The target is the Roadblock/LAMTOR2 domain-containing protein from Omphalotaceae, possibly one domain of a longer chain.

Target sequence: MLKLSTLHTYLSQVLDLPDLHTAILLTPAGQLVCYASDSTRSKEDVRVAVGITGGSFVEVEEHGYAILEAEGKPHLGRIYVQAINELPDGKNNVAAEGWQPLMIVALAFTHGYDEASVQAKARAFADHLAKALHKHRDYLTAPKPPPSSISSPTTVR

Starting binder, a 71-residue minibinder: NYFYKRVEKMLSEFKGTEYEKALLDEVEYWLDYIIKESGEPTESDYAYALEKVAEQHAVFQRLYKIEKLEQ

Here is the predicted structure of the unmutated complex.
């Protein structure tokens, strides 16, 4: 069930306060779907994290995940970014032209927090949500603009 | 004011759903943001806030559509 409140609850369950402090769900276009964070974190901090995460999407689409330093924003720490898609990790072929994930989850955590624990949480969340999302791919992947050179047999002028 | 007129339309679309409160929270955030930024928001400030709210409105429209399809 893809209710906004259910998504928020799922994100909240990923947190491990105070260190794993922010969980963000994004569209493949980098638009914020919803988030959960430590109550002391401002919405501005979340918006900054969204912006930083957006810079990683090429890498995330190619490799399934990325890990980022929040350079210039040390209180954010590191961000683990995980693509949400129908295929298990390590079986992804993200080289296909025009492919994009269903959604993207980003987990922000302090430098001292165990990276392997973040990865495990991100993968578990992604696998769980992918099962609910895969049948809605057509709604979730619109409208990322194609490259201007992409051609379609039905292109209208 | 054009900002409030457009926001009212967006909110009415979600009347009685959880998206109404979520979008209202977004509206309140961006209004507070432009007030803190300039103290006396200009038309440009309101246009920026409206752009951000409209972006969120579009995301919520897609989620709401998916929710209806699951019913």
């Amino acid at each position: 069930m893809l209710k906004l409140s259910t998504l928020h609850t799922y994100l909240s369950q990923v947190l491990d306060l105070p260190d794993l402090h922010t969980a963000i769900l994004l569209t493949p276009a980098g638009q914020l779907v919803c988030y959960a964070s430590d109550s002391t974190r401002s919405k501005e901090d979340v918006r900054v994290a969204v912006g930083i995460t957006g810079g990683s999407f090429v890498e995330v689409e190619e490799h399934g995940y990325a890990i980022l330093e929040a350079e210039g924003k040390p209180h954010l720490g590191r961000i683990y970014v995980q693509a949400i898609n129908e295929l298990p990790d390590g079986k992804n072929n993200v080289a296909a032209e025009g492919w994009q994930p269903l959604m993207i989850v980003a987990l922000a955590f302090t430098h001292g927090y165990d990276e392997a624990s973040v990865q495990a949480k991100a993968r578990a969340f992604a696998d769980h949500l992918a099962k609910a999302l895969h049948k809605h791919r057509d709604y979730l992947t619109a409208p990322k603009p194609p490259p201007s050179s992409i051609s379609s047999p039905t292109t209208v002028r | 004011n054009y900002f409030y007129k457009r926001v009212e339309k967006m909110l009415s679309e979600f009347k009685g759903t959880e998206y109404e409160k979520a979008l209202l929270d977004e509206v309140e955030y961006w209004l507070d943001y432009i007030i803190k930024e300039s103290g006396e928001p200009t038309e440009s400030d309101y246009a920026y806030a409206l752009e951000k709210v409209a972006e969120q409105h579009a995301v919520f429209q897609r989620l709401y559509k998916i929710e209806k399809l699951e019913q």

Every structure and every binding outcome below was generated by a structure prediction model, and none of it has been measured in a lab.

### Design 1: position 58

The change is A to D at position 58, in helix 3 of the binder. It scores above the starting design and becomes the incumbent. The original A58 has no steady contact with the target, and D58 only comes near the target's Q31 without settling against it. A charged, polar side chain is at home at a watery edge beside a polar glutamine, which may help, but so slight a contact doesn't really explain the gain.

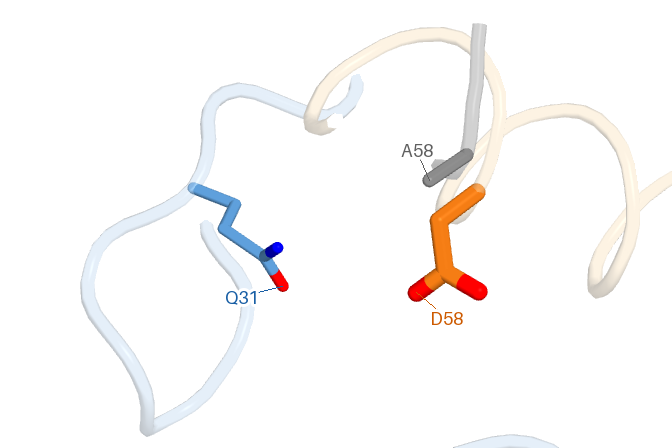
Close-up of A to D at position 58, with the old side chain in gray, the new one in orange and the target's Q31 in blue. Dashes in these pictures mark polar contacts in a single prediction; some don't hold up in repeat predictions, and the text doesn't count them.

### Design 2: positions 19, 26 and 60

Three changes arrive together: Y to K at 19 and E to A at 26, both in helix 2, and F to Y at 60 in helix 3. The design scores below the incumbent, which stays. In the incumbent, binder E26 forms salt bridges with the target's K43 and R47; A26 has no charge to offer and is left with a marginal contact to R47. K19 still rests on target L4, as Y19 did, and Y60 even gains a hydrogen bond to the backbone of target V33. The whole pose shifts too. Losing the acid opposite two basic residues is a plausible cause, but the three changes can't be separated.

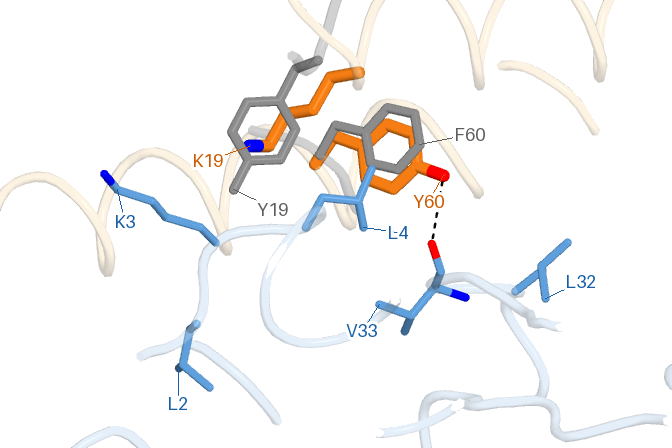
Close-up of Y to K at position 19 and F to Y at position 60, with the target's L2, K3, L4, L32 and V33.

### Design 3: position 18

Here E becomes L at position 18, in helix 2, and the modelled interface deteriorates. The incumbent keeps its place. Binder E18 hydrogen-bonds to the backbone of target L4 and S5, bonds to S5 itself, and lies against both residues. L18 keeps only the packing against S5. The likely reason is polarity: leucine's side chain can't form hydrogen bonds, so that network has no replacement. Binder F60 also loses its packing on L4, while new contacts elsewhere, including a salt bridge from binder D25 to target K43, don't make up the difference.

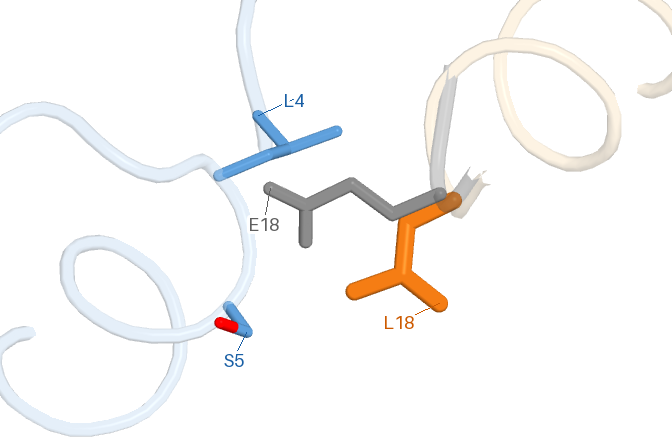
Close-up of E to L at position 18, the old binder laid onto the new pose, with the target's L4 and S5.

### Design 4: position 18 again

This time the change is E to S at position 18. It, too, scores below the incumbent, so E18 stays. Serine is polar, yet in the model S18 makes only a fleeting contact with target L4, and all of E18's hydrogen bonds to L4 and S5 are gone. Size is the probable issue: serine's side chain is much shorter than glutamate's. Binder E70, at the far end of helix 3, also loses its hydrogen bond to the backbone of target L2.

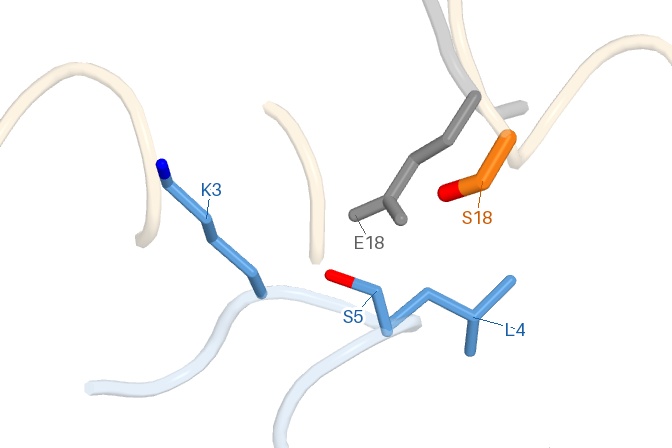
Close-up of E to S at position 18, with the target's K3, L4 and S5.

### Design 5: position 70

E to D at position 70, near the end of helix 3, comes out level with the incumbent and isn't carried forward. Binder E70 hydrogen-bonds to the backbone of target M1 and L2, and it both bonds to and packs against H136. D70 keeps the H136 contacts, gives up the two backbone bonds, and picks up a salt bridge with target K135. Both side chains are acidic, and the likeliest reading is that one set of polar contacts is traded for another of similar worth.

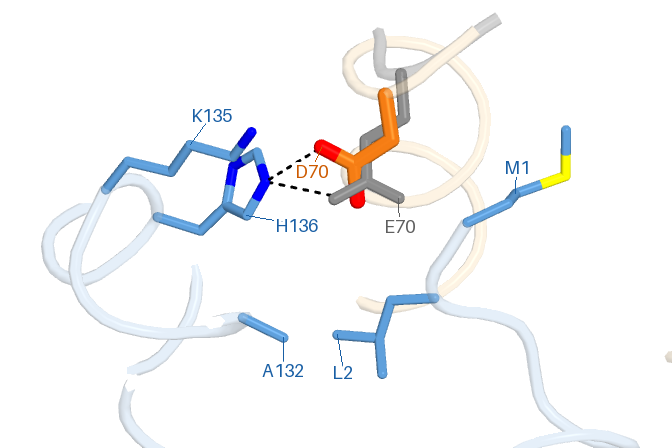
Close-up of E to D at position 70, with the target's M1, L2, A132, K135 and H136.

### Design 6: position 18 once more

With E to Y at position 18, the score again falls below the incumbent, which remains in place. Y18 does lie against both target L4 and S5, so the packing survives. What disappears is every hydrogen bond that E18 makes there. Taken with L and S at this position, the inference is that contact alone isn't enough: this spot seems to need a side chain that is both long enough and able to hydrogen-bond as glutamate does.

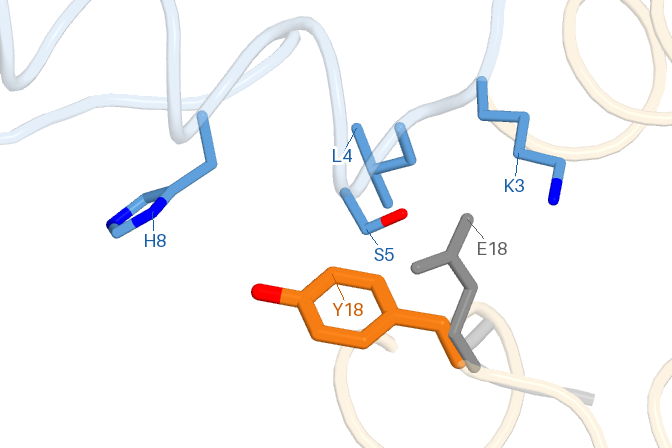
Close-up of E to Y at position 18, with the target's K3, L4, S5 and H8.

### Design 7: position 67

The change is E to D at position 67, in helix 3, and it scores worse than the incumbent, which is kept. Binder E67 packs along target K3. D67 has the same negative charge but is shorter, and it has only loose contacts with M1, L2 and K3. Reach probably matters here, since the charge is unchanged. Binder E18 moves into contact with K3 in this model, but that doesn't rescue the score.

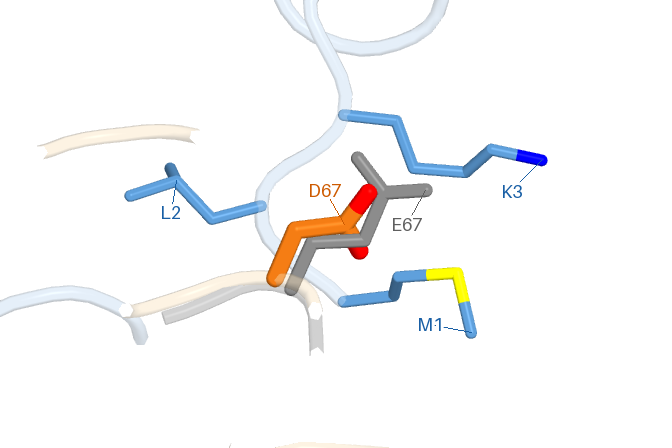
Close-up of E to D at position 67, with the target's M1, L2 and K3.

### Design 8: position 19

Y to H at position 19, in helix 2, also lands below the incumbent, and Y19 stays. Both side chains pack on target L4, so the direct contact looks much the same on paper. Histidine is smaller and more polar than tyrosine, which may make it a poorer partner for a greasy leucine. Other contacts slip as well: binder Y29 comes off target K43, and binder E70 loses its bond to the backbone of L2.

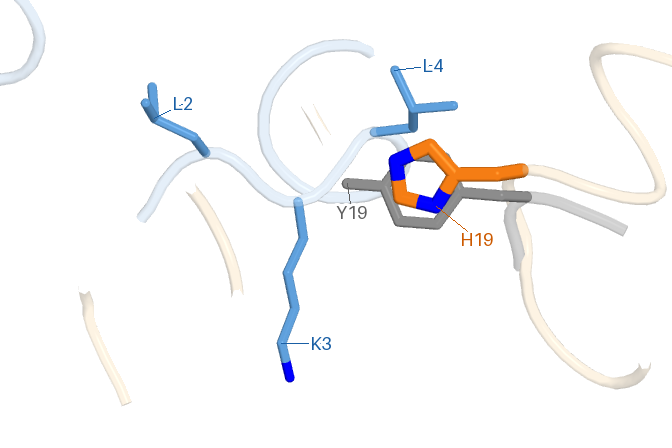
Close-up of Y to H at position 19, with the target's L2, K3 and L4.

### Design 9: position 30

Now W becomes F at position 30, in helix 2. The modelled interface improves, and this design replaces the incumbent, so F30 is carried forward along with D58. Both aromatic rings pack on target R47. With the smaller ring in place, binder Q56 also forms a hydrogen bond to R47. A fair inference is that phenylalanine keeps the aromatic contact while taking up less room around the arginine.

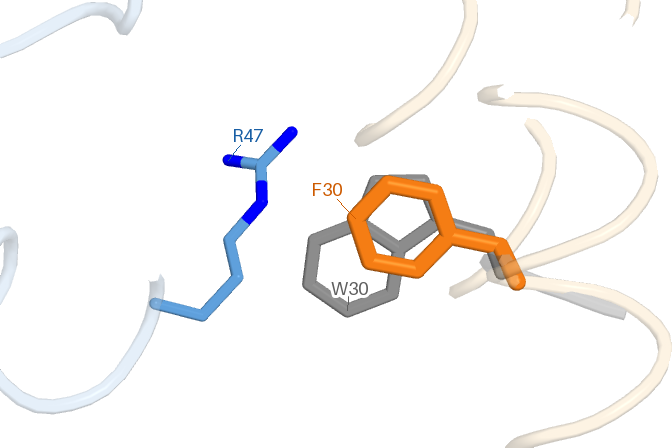
Close-up of W to F at position 30, with the target's R47.

### Design 10: position 22

A to P at position 22, inside helix 2, scores far below the incumbent, which stands. The residue itself hardly meets the target either way, with only a marginal contact to L4. The damage shows up around it: binder Y19 loses a hydrogen bond to the backbone of L4, E26 loses its salt bridge with K43, and Q56 loses its bond to R47. Proline has no backbone N-H to give to a helix and tends to disrupt one, so a disturbed helix 2 is the natural suspect.

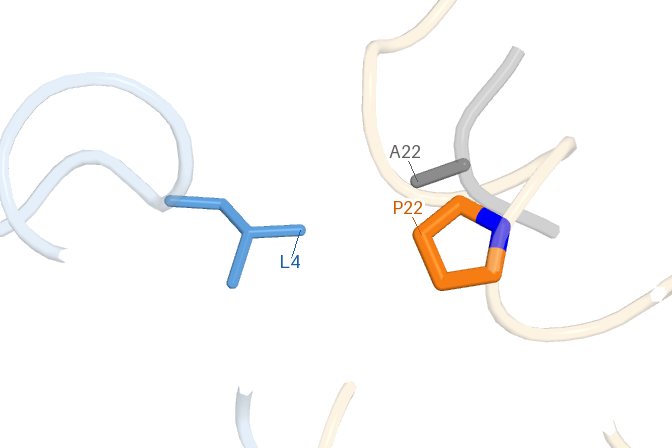
Close-up of A to P at position 22, with the target's L4.

### Design 11: positions 8, 22 and 61

This one combines E to R at 8 in helix 1, A to P at 22 in helix 2, and Q to F at 61 in helix 3. It scores below the incumbent, which is retained. Positions 8 and 61 have no steady target contact before or after. Helix 2 again gives up contacts: Y19 with the backbone of L4, and both E26 and Y29 with K43, though binder D25 now pairs with K43. The proline is again the likely culprit, given its result alone, but the other two changes can't be cleared.

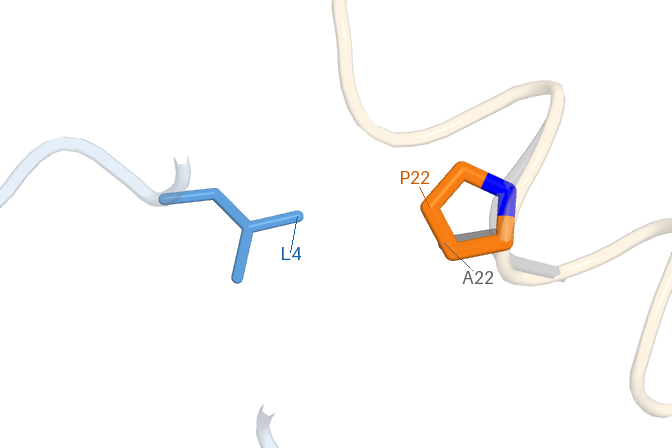
Close-up of A to P at position 22, the old binder laid onto the new pose, with the target's L4.

### Design 12: positions 18, 67 and 70

E to N at 18, E to M at 67 and E to S at 70 come as a set, and the score drops far below the incumbent. Nothing is carried forward. The model doesn't settle on a trustworthy placement, so there are no new contacts to read. In the incumbent these three glutamates hold target L4 and S5, K3, and the L2 and H136 area, respectively. Removing three acidic side chains at once probably strips away much of the polar grip, but the share of each is unknown.

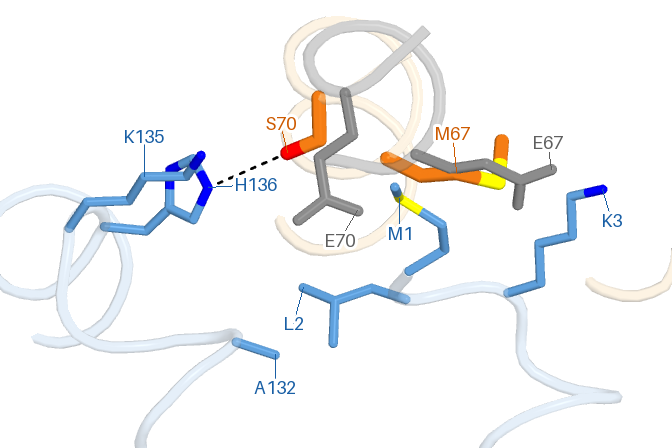
Close-up of E to M at position 67 and E to S at position 70, with the target's M1, L2, K3, A132, K135 and H136.

### Design 13: position 6

R to E at position 6, in helix 1, leaves the score essentially where it was, and the incumbent stays. Neither side chain has a steady contact with the target. Even a full reversal of charge makes little difference, presumably because this position lies away from the interface.

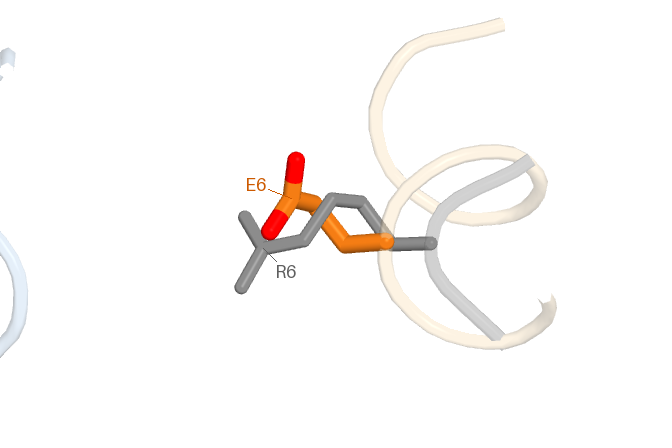
Close-up of R to E at position 6, where no target residue is close enough to be drawn.

### Design 14: positions 6, 56 and 59

The changes are R to E at 6, Q to N at 56 and V to A at 59, the last two in helix 3. Together they score above the incumbent, and all three are carried forward. N56 keeps the hydrogen bond to the backbone of target L32, swaps the R47 bond for packing on Q31, and sits beside a much smaller A59, which gives up V59's packing on Q31 and V33. The pose shifts, bringing binder E55 onto Q31, F60 onto V33 and R62 onto Y139, while some helix 2 contacts with L4 and K43 are lost. Smaller side chains may let helix 3 settle differently. Since R to E at 6 alone is neutral, the gain probably involves 56, 59 or both, but they aren't tested apart.

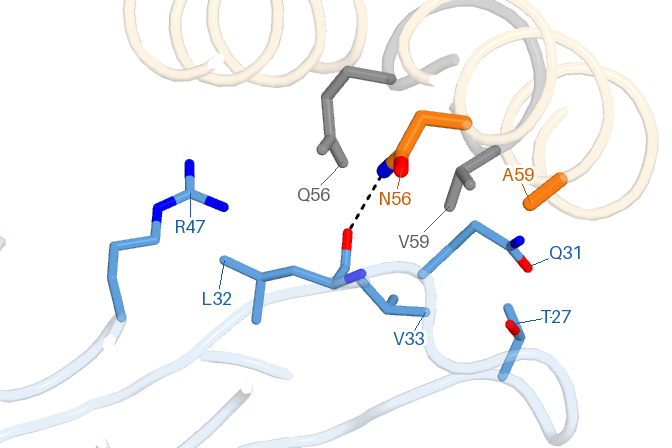
Close-up of Q to N at position 56 and V to A at position 59, with the target's T27, Q31, L32, V33 and R47.

### Design 15: position 12

S to N at position 12, in helix 1, is on a par with the incumbent and isn't adopted. Neither residue has a steady target contact, so one small polar side chain for another seems to matter little here.

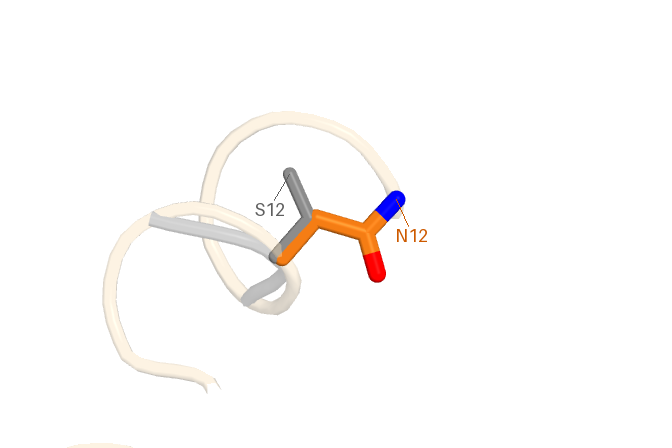
Close-up of S to N at position 12, where no target residue is close enough to be drawn.

### Design 16: positions 2, 55 and 69

Y to W at 2 in helix 1, E to D at 55 and L to H at 69, both in helix 3, are made together. The score falls far below the incumbent, which is kept. On its own terms D55 looks busy: it packs on target Q31, its backbone bonds to Q31, and it gains a salt bridge with K144. Meanwhile N56, R62 and L63 lose contacts with Q31, Y139 and M103. Position 2 touches nothing, and L69 had only a faint contact with H136. The contacts don't explain so large a drop, nor say which change causes it.

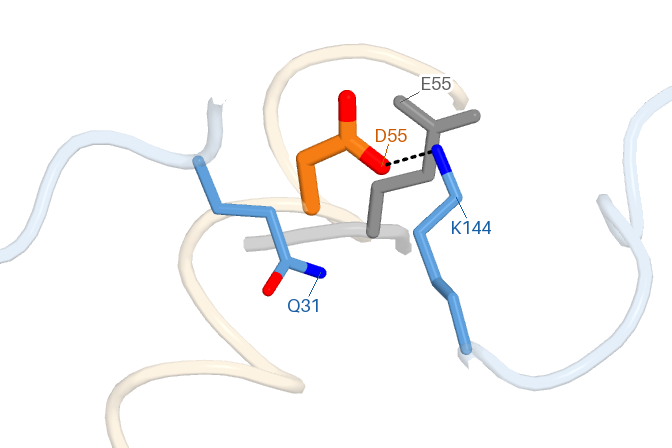
Close-up of E to D at position 55, with the target's Q31 and K144.

### Design 17: position 55

E to Q at position 55 scores about the same as the incumbent, so E55 remains. Both side chains pack on target Q31, and Q55 adds a hydrogen bond to it. The two are close in size and both polar, which fits the near-tie and suggests the negative charge isn't essential here.

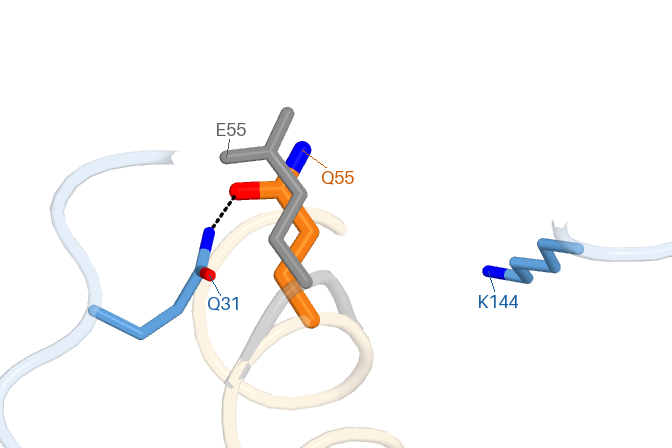
Close-up of E to Q at position 55, with the target's Q31 and K144.

### Design 18: position 55 again

With E to F at position 55, the modelled interface deteriorates, and the incumbent holds. F55 actually touches more, packing on target G30 and Q31. However, N56 comes off Q31, R62 off Y139 and L63 off M103. A bulky, greasy ring is probably a poor match for this polar patch, and its gains don't offset what its neighbors lose.

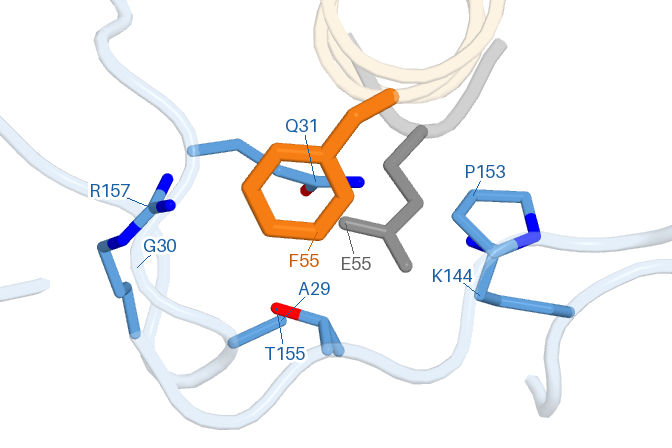
Close-up of E to F at position 55, with the target's A29, G30, Q31, K144, P153, T155 and R157.

### Design 19: position 70 again

E to Q at position 70 is another near-tie, and the incumbent is unchanged. In the incumbent, E70 forms a salt bridge with target K135 and a hydrogen bond to H136. Q70 loses both, packing instead on M1 and L2 and bonding to the backbone of L2. As with D at this position, one set of polar contacts appears to stand in for another.

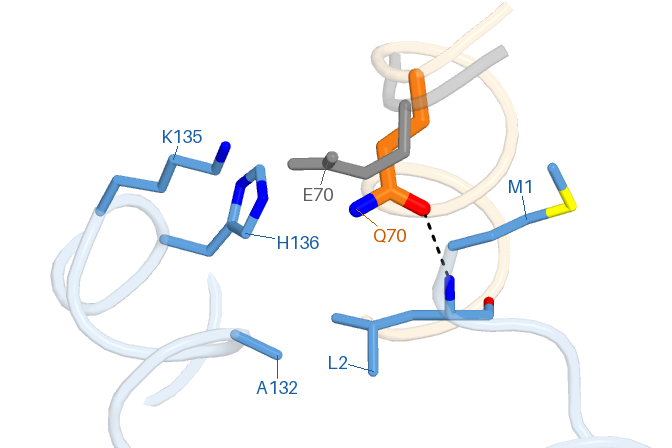
Close-up of E to Q at position 70, with the target's M1, L2, A132, K135 and H136.

### Where it ends up

The best design overall is design 14, which carries D58, F30, E6, N56 and A59. It is predicted to be far better than the starting binder, and its interface is modelled with confidence.

Final binder: NYFYKEVEKMLSEFKGTEYEKALLDEVEYFLDYIIKESGEPTESDYAYALEKVAENHDAFQRLYKIEKLEQ

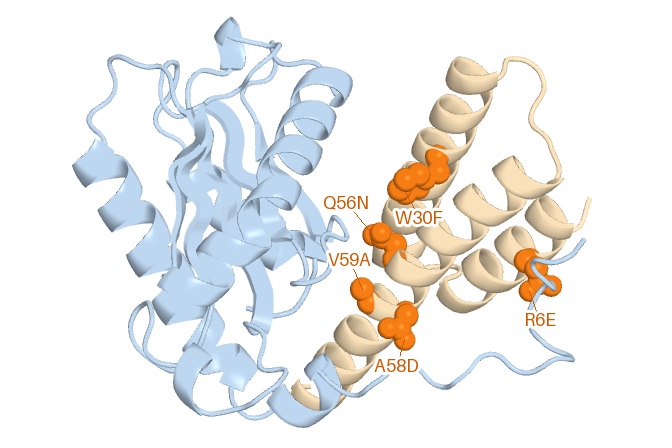
The whole final complex, with the target in pale blue, the binder in pale orange and the side chains that differ from the start as orange spheres.

### What this target wants from a binder

The predictions favor two helices that do different jobs. On helix 2, position 18 is the clearest case: keep glutamate, because L, S and Y each lose its hydrogen bonds to target L4 and S5 and each score worse. Position 19 favors tyrosine over histidine against L4. Position 26 is best left acidic, facing the basic K43 and R47, though its loss is only seen alongside other changes. Position 30 wants an aromatic ring on R47, and phenylalanine is predicted to beat tryptophan. Keep proline out of position 22.

On helix 3, position 67 favors glutamate's length along K3. Position 70 is more forgiving: E, D and Q come out about even near L2, K135 and H136. Position 55 accepts E or Q beside Q31 but not a large aromatic, and D there is only seen in a poor combination. N56 with A59 is a favorable pairing whose parts remain untangled. F60, L63 and I66 supply the greasy contacts to V33, M103, L2 and L140; L63 and I66 are never varied, so keeping them is the cautious choice, not a tested rule.

Positions 6 and 12, away from the target, tolerate the changes tried. The broader lesson is that adding contacts isn't the same as improving the interface: F55 touches more of the target and still scores lower. What the predictions favor is polar side chains of the right length at the edges, acids near the target's basic residues, and modest bulk where helix 3 meets Q31 and V33.